# A minibinder against an actinomycete acyl dehydratase

The surface that this minibinder covers on an acyl dehydratase from Actinomycetes has a helical face at its center. An exposed strand runs along one side, while a short helix and its adjoining loop border the other. The binder has 65 residues and meets this surface with strands and loops.

Target sequence: MSDWWETAVGRSRTLYRTFSEADLTSYGALAGDTCPEGEVPEPLVAGLFSTLLGVHLPGRGTNYLKQALRPVSAARIGEELAATIEVVRVVPDKRLVYLATTCHGADGRTVAEGEALVLAGGIPTP

Starting binder: MKFKKLFAGPIKVTIDGKTVKSSSGQLWYNPKTEILLIITPDDNDAKLTAFKISEKEAEKIVENL

All structures and binding effects described here come from computer models, and none is an experimental observation. Each variant is built on the current lead, initially the starting binder, and compared with it. Mutated positions always belong to the binder.

## Q to K at position 26, N to Q at position 44

With this pair of mutations, predicted binding is reduced. Binder Q26 rests against target A46 and hydrogen-bonds to its backbone and to target S50. Lysine keeps the S50 bond but leaves A46 for target Y64 and Q67, while binder K5 loses its bonds to Q67. Position 44 only grazes the target in either form. The lead is unchanged.

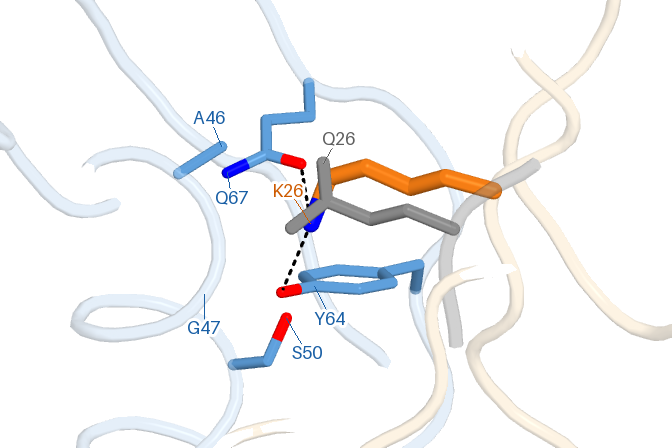
Q to K at position 26 beside target A46, S50, Y64 and Q67, with the old side chain gray, the new one orange and target residues blue. Only one of the repeated predictions is pictured each time, with dashes for its possible hydrogen bonds; the text follows the consensus of the predictions, so the two can differ.

## Q to E at position 26, P to N at position 41

The result is a large predicted loss, and the variant cannot be placed reliably on the target. Glutamate lacks the amide hydrogens that glutamine can donate to the backbone of target A46. Asparagine removes the proline ring that lies against target S50. Either could be responsible, and neither is kept.

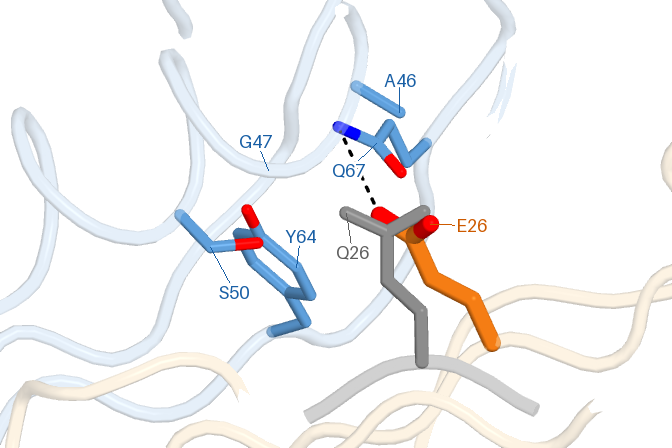
Q to E at position 26, with target A46, S50 and Y64.

## A to S at position 46, A to L at position 50

These mutations are predicted to impair binding. Binder S46 adds a hydrogen bond to the backbone of target G47, and binder L50 extends its contact from target L30 to A31. However, the backbone bond from binder D42 to target T51 disappears, suggesting that the added bulk shifts the binder. Both alanines stay.

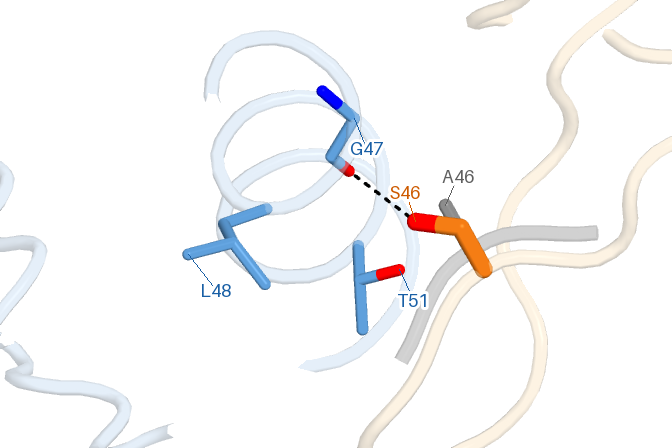
A to S at position 46, near target G47, L48 and T51.

## D to L at position 45

Predicted binding is reduced, so the aspartate remains. Binder D45 forms a salt bridge with target R17 and a backbone hydrogen bond to target T51. Leucine still touches the arginine but makes neither bond, and backbone bonds to target S50 and H56 also vanish. The charge pair probably helps hold this part of the binder in position.

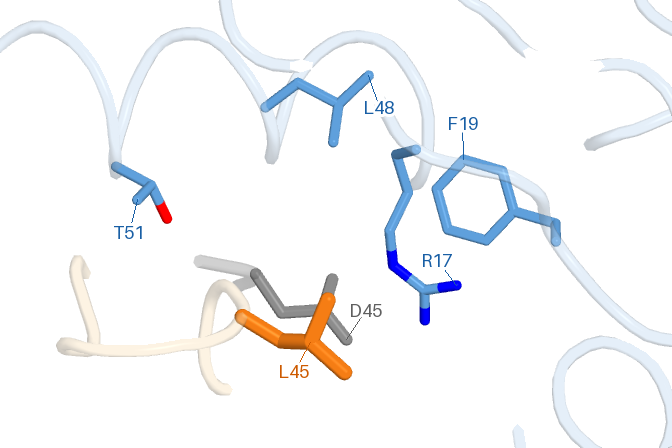
D to L at position 45, with target R17, F19 and T51.

## K to M at position 5, D to E at position 43

Together these give a predicted gain, and the variant becomes the current lead. Methionine, in the binder's first strand, keeps lysine's contact with target Q67 without its hydrogen bonds. Glutamate, in a loop, only brushes target H56, where aspartate made a backbone bond. Elsewhere, binder K2 gains a salt bridge with target E42, and binder Q26 meets target Y64. These indirect changes may help, but neither mutation can be credited alone.

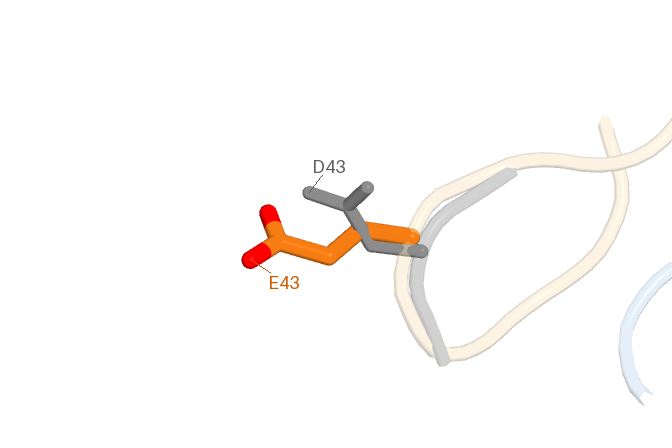
D to E at position 43, with no target residue near enough to appear.

## F to Q at position 3, E to R at position 43

Predicted binding is essentially unchanged. Glutamine gives up phenylalanine's contact with target A31, stays against P43 and hydrogen-bonds to Y27. Binder R43 bonds to target H56 through its backbone, which requires no particular charge. Both positions may be tolerant, or their effects may cancel. The current lead stands.

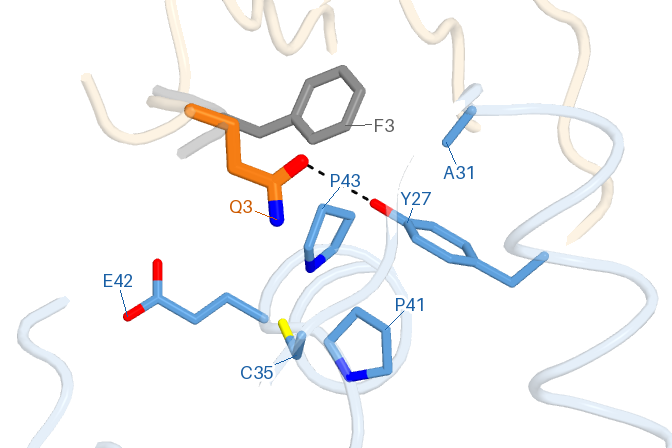
F to Q at position 3, with target Y27, A31 and P43.

## W to G at position 28, A to H at position 46

This combination is predicted to impair binding severely and yields no trustworthy model of the complex. Glycine removes the indole that covers target E42, P43 and A46. Histidine introduces a ring where the binder's alanine fits against target G47. Both a cavity and crowding are plausible, and the pair is dropped.

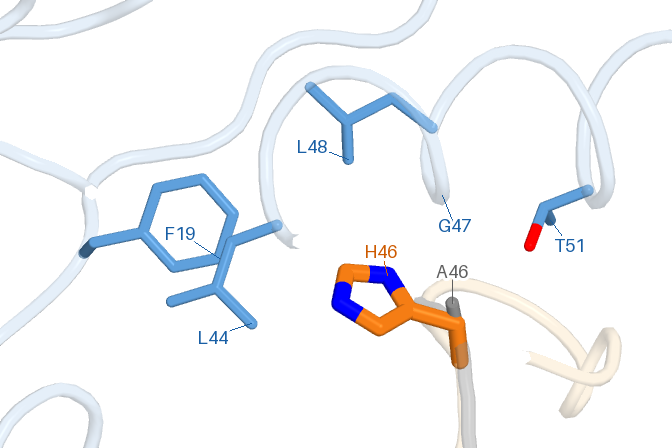
A to H at position 46, facing target L44, G47, L48 and T51.

## P to Q at position 41

A large predicted loss follows. The proline sits against target S50 and T51, which glutamine hardly reaches, and neighboring binder D42 loses its backbone bond to T51. Proline is retained; its rigid ring likely provides both a close fit and a favorable backbone shape.

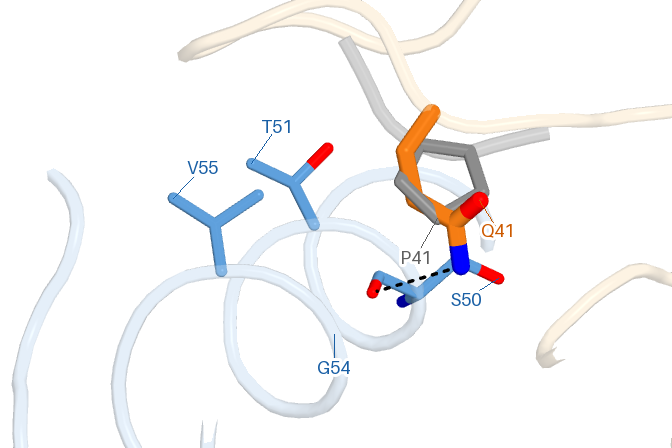
P to Q at position 41, beside target S50, T51 and G54.

## W to F at position 28

Predicted binding is sharply reduced, with no dependable placement of the binder. Phenylalanine is aromatic but smaller than tryptophan, and may cover too little of target E42, P43 and A46. Tryptophan stays.

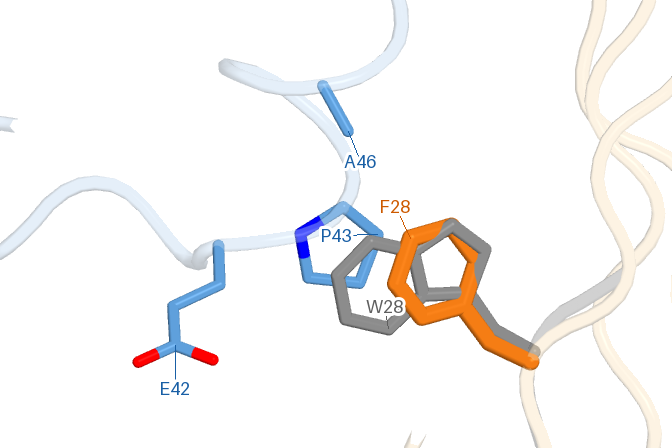
W to F at position 28, with target E42, P43 and A46.

## S to A at position 24

Predicted binding is improved, and this variant takes over as the current lead. Alanine preserves the backbone bond to target S50 and the contact with target Y64, but loses serine's bond to the backbone of target T62. The salt bridge from binder K2 also goes. No new contact explains the gain; perhaps burying the hydroxyl costs more than its hydrogen bond repays.

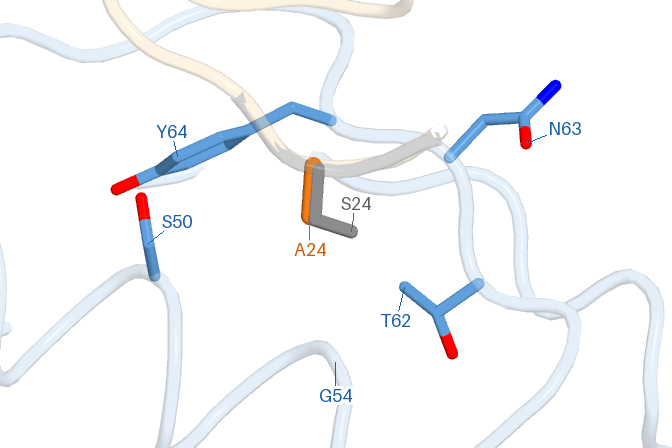
S to A at position 24, among target S50, T62 and Y64.

## F to M at position 3, G to N at position 9

The pair brings a predicted loss and is set aside. Methionine touches target A31 and P43 as phenylalanine does, and asparagine adds a contact with target L65. The contacts offer no clear cause, although a flexible chain may fit less well than a ring, or the first strand may favor glycine.

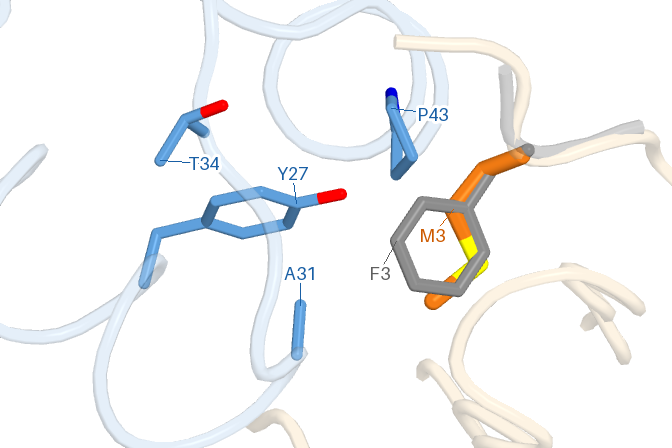
F to M at position 3, near target Y27, A31 and P43.

## M to Y at position 5, N to Q at position 44

Here predicted binding is greatly reduced. Tyrosine lies against target Q67 as methionine does, and position 44 remains peripheral, near target L15. So little changes that the contacts leave the loss unexplained. Neither mutation carries forward.

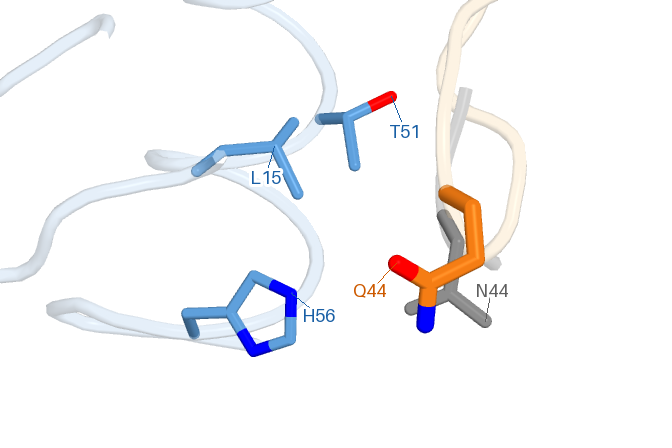
N to Q at position 44, with target L15, T51 and H56.

## P to R at position 10, D to E at position 45

These changes produce a large predicted loss and are discarded. Arginine replaces proline's snug contact with target N63 by a hydrogen bond, while binder S23 loses its interactions with target T62 and N63. Glutamate keeps the salt bridge to target R17 but not the backbone bond to T51. Preserving the charge pair does not suffice in this variant, though either mutation could be the cause.

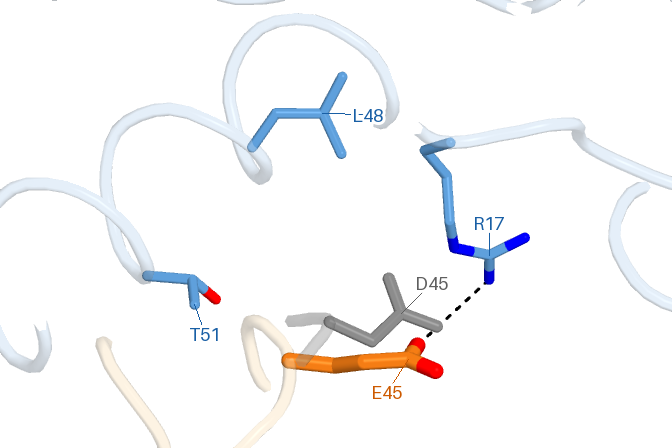
D to E at position 45, with target R17, L48 and T51.

## A to Y at position 8

Tyrosine is predicted to impair binding, so alanine stays. The larger side chain spreads from target Y64 to K66 and Q67 and hydrogen-bonds to the Q67 backbone. Binder M5 loses its contact with Q67, suggesting that the ring displaces a useful neighbor.

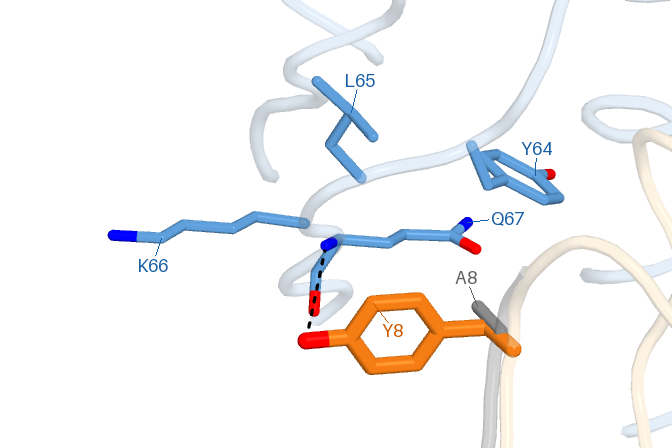
A to Y at position 8, along target Y64, K66 and Q67.

## W to Y at position 28

The outcome is a large predicted loss. Tyrosine still reaches target E42, P43 and A46, but binder Q26 exchanges its bond to target S50 for one to Q67, and binder M5 leaves Q67. As with phenylalanine, a single ring seems unable to seat the binder as the indole does. The lead keeps W28.

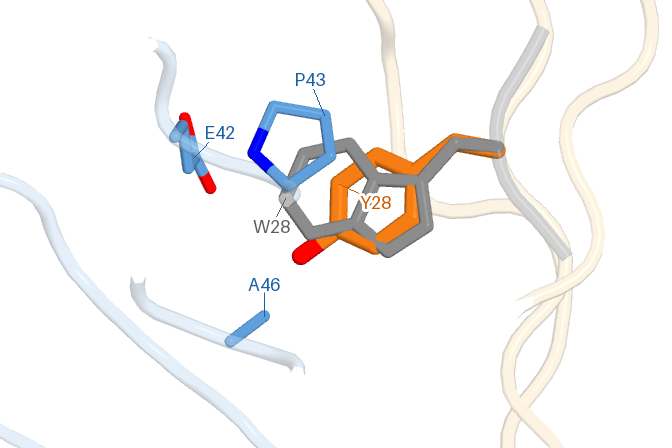
W to Y at position 28, against target E42, P43 and A46.

## A to S at position 24, Q to L at position 26

Predicted binding is reduced, and the lead stands. Serine restores the bond to target T62, although alanine has already proved preferable in the models. Leucine fills the space among target A46, S50 and Y64 but cannot make glutamine's hydrogen bonds. Both mutations may contribute.

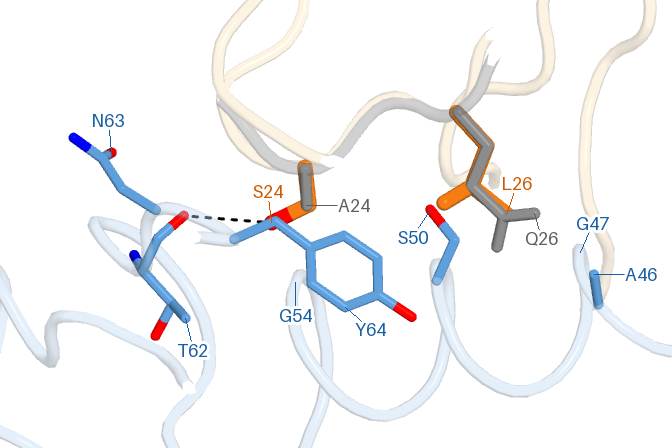
A to S at position 24 and Q to L at position 26, with target A46, S50, T62 and Y64.

## N to L at position 30, E to N at position 43

This variant shows a predicted gain and becomes the current lead. Binder N30 has no stable partner, whereas leucine settles against target A31 and T34. Binder F3 moves from A31 toward target T34, C35 and P41. Position 43 bonds to target H56 through its backbone both before and after. Broader nonpolar contact is the likeliest explanation, though the mutations are not tested separately.

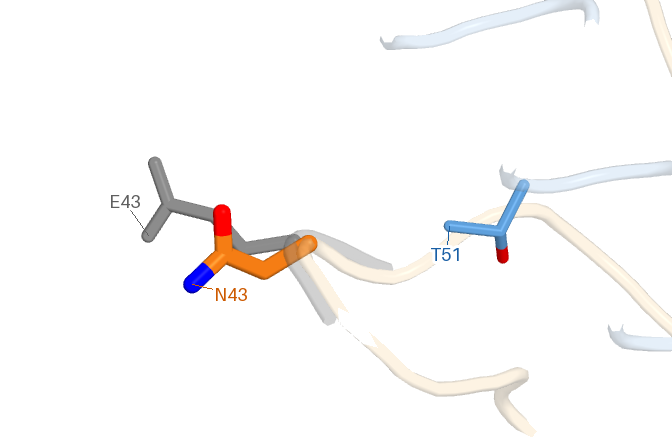
E to N at position 43, near target T51.

## The resulting binder

That last variant is the best overall, with a confidently modelled interface and predicted binding much improved over the start. It carries K to M at position 5, S to A at position 24, N to L at position 30 and, by way of glutamate, D to N at position 43.

Final binder: MKFKMLFAGPIKVTIDGKTVKSSAGQLWYLPKTEILLIITPDNNDAKLTAFKISEKEAEKIVENL

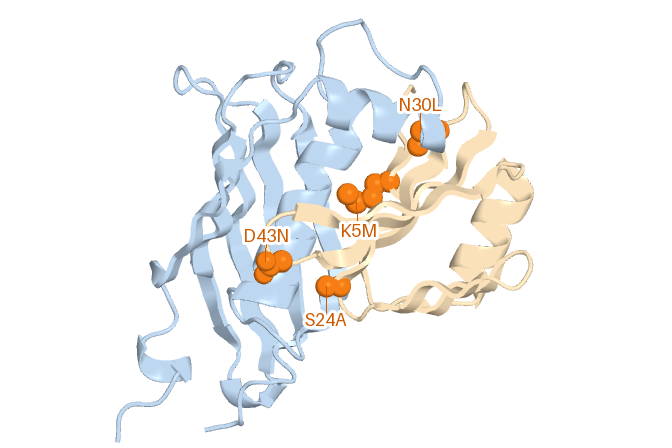
The final complex, with the target pale blue, the binder pale orange and side chains that differ from the start as orange spheres.

## What this target wants from a binder

Single mutations give the clearest guidance. The predictions favor tryptophan at binder position 28 over target E42, P43 and A46, proline at 41 against target S50 and T51, and aspartate at 45 opposite target R17. They also favor alanine at 8 and 24, beside target Y64.

Paired mutations support, less directly, glutamine at 26 to bond with target A46 and S50, methionine at 5 against target Q67, and leucine at 30 near target A31 and T34. They also argue for keeping proline at 10 and small side chains at 46 and 50. Position 43 appears more tolerant, probably because it interacts through its backbone.

The models disfavor smaller rings at 28, a nonpolar replacement at 45 and extra bulk at 8. They favor preserving the backbone bonds along the target's central helical face, since added contacts can cost more than they bring when they disturb the existing fit.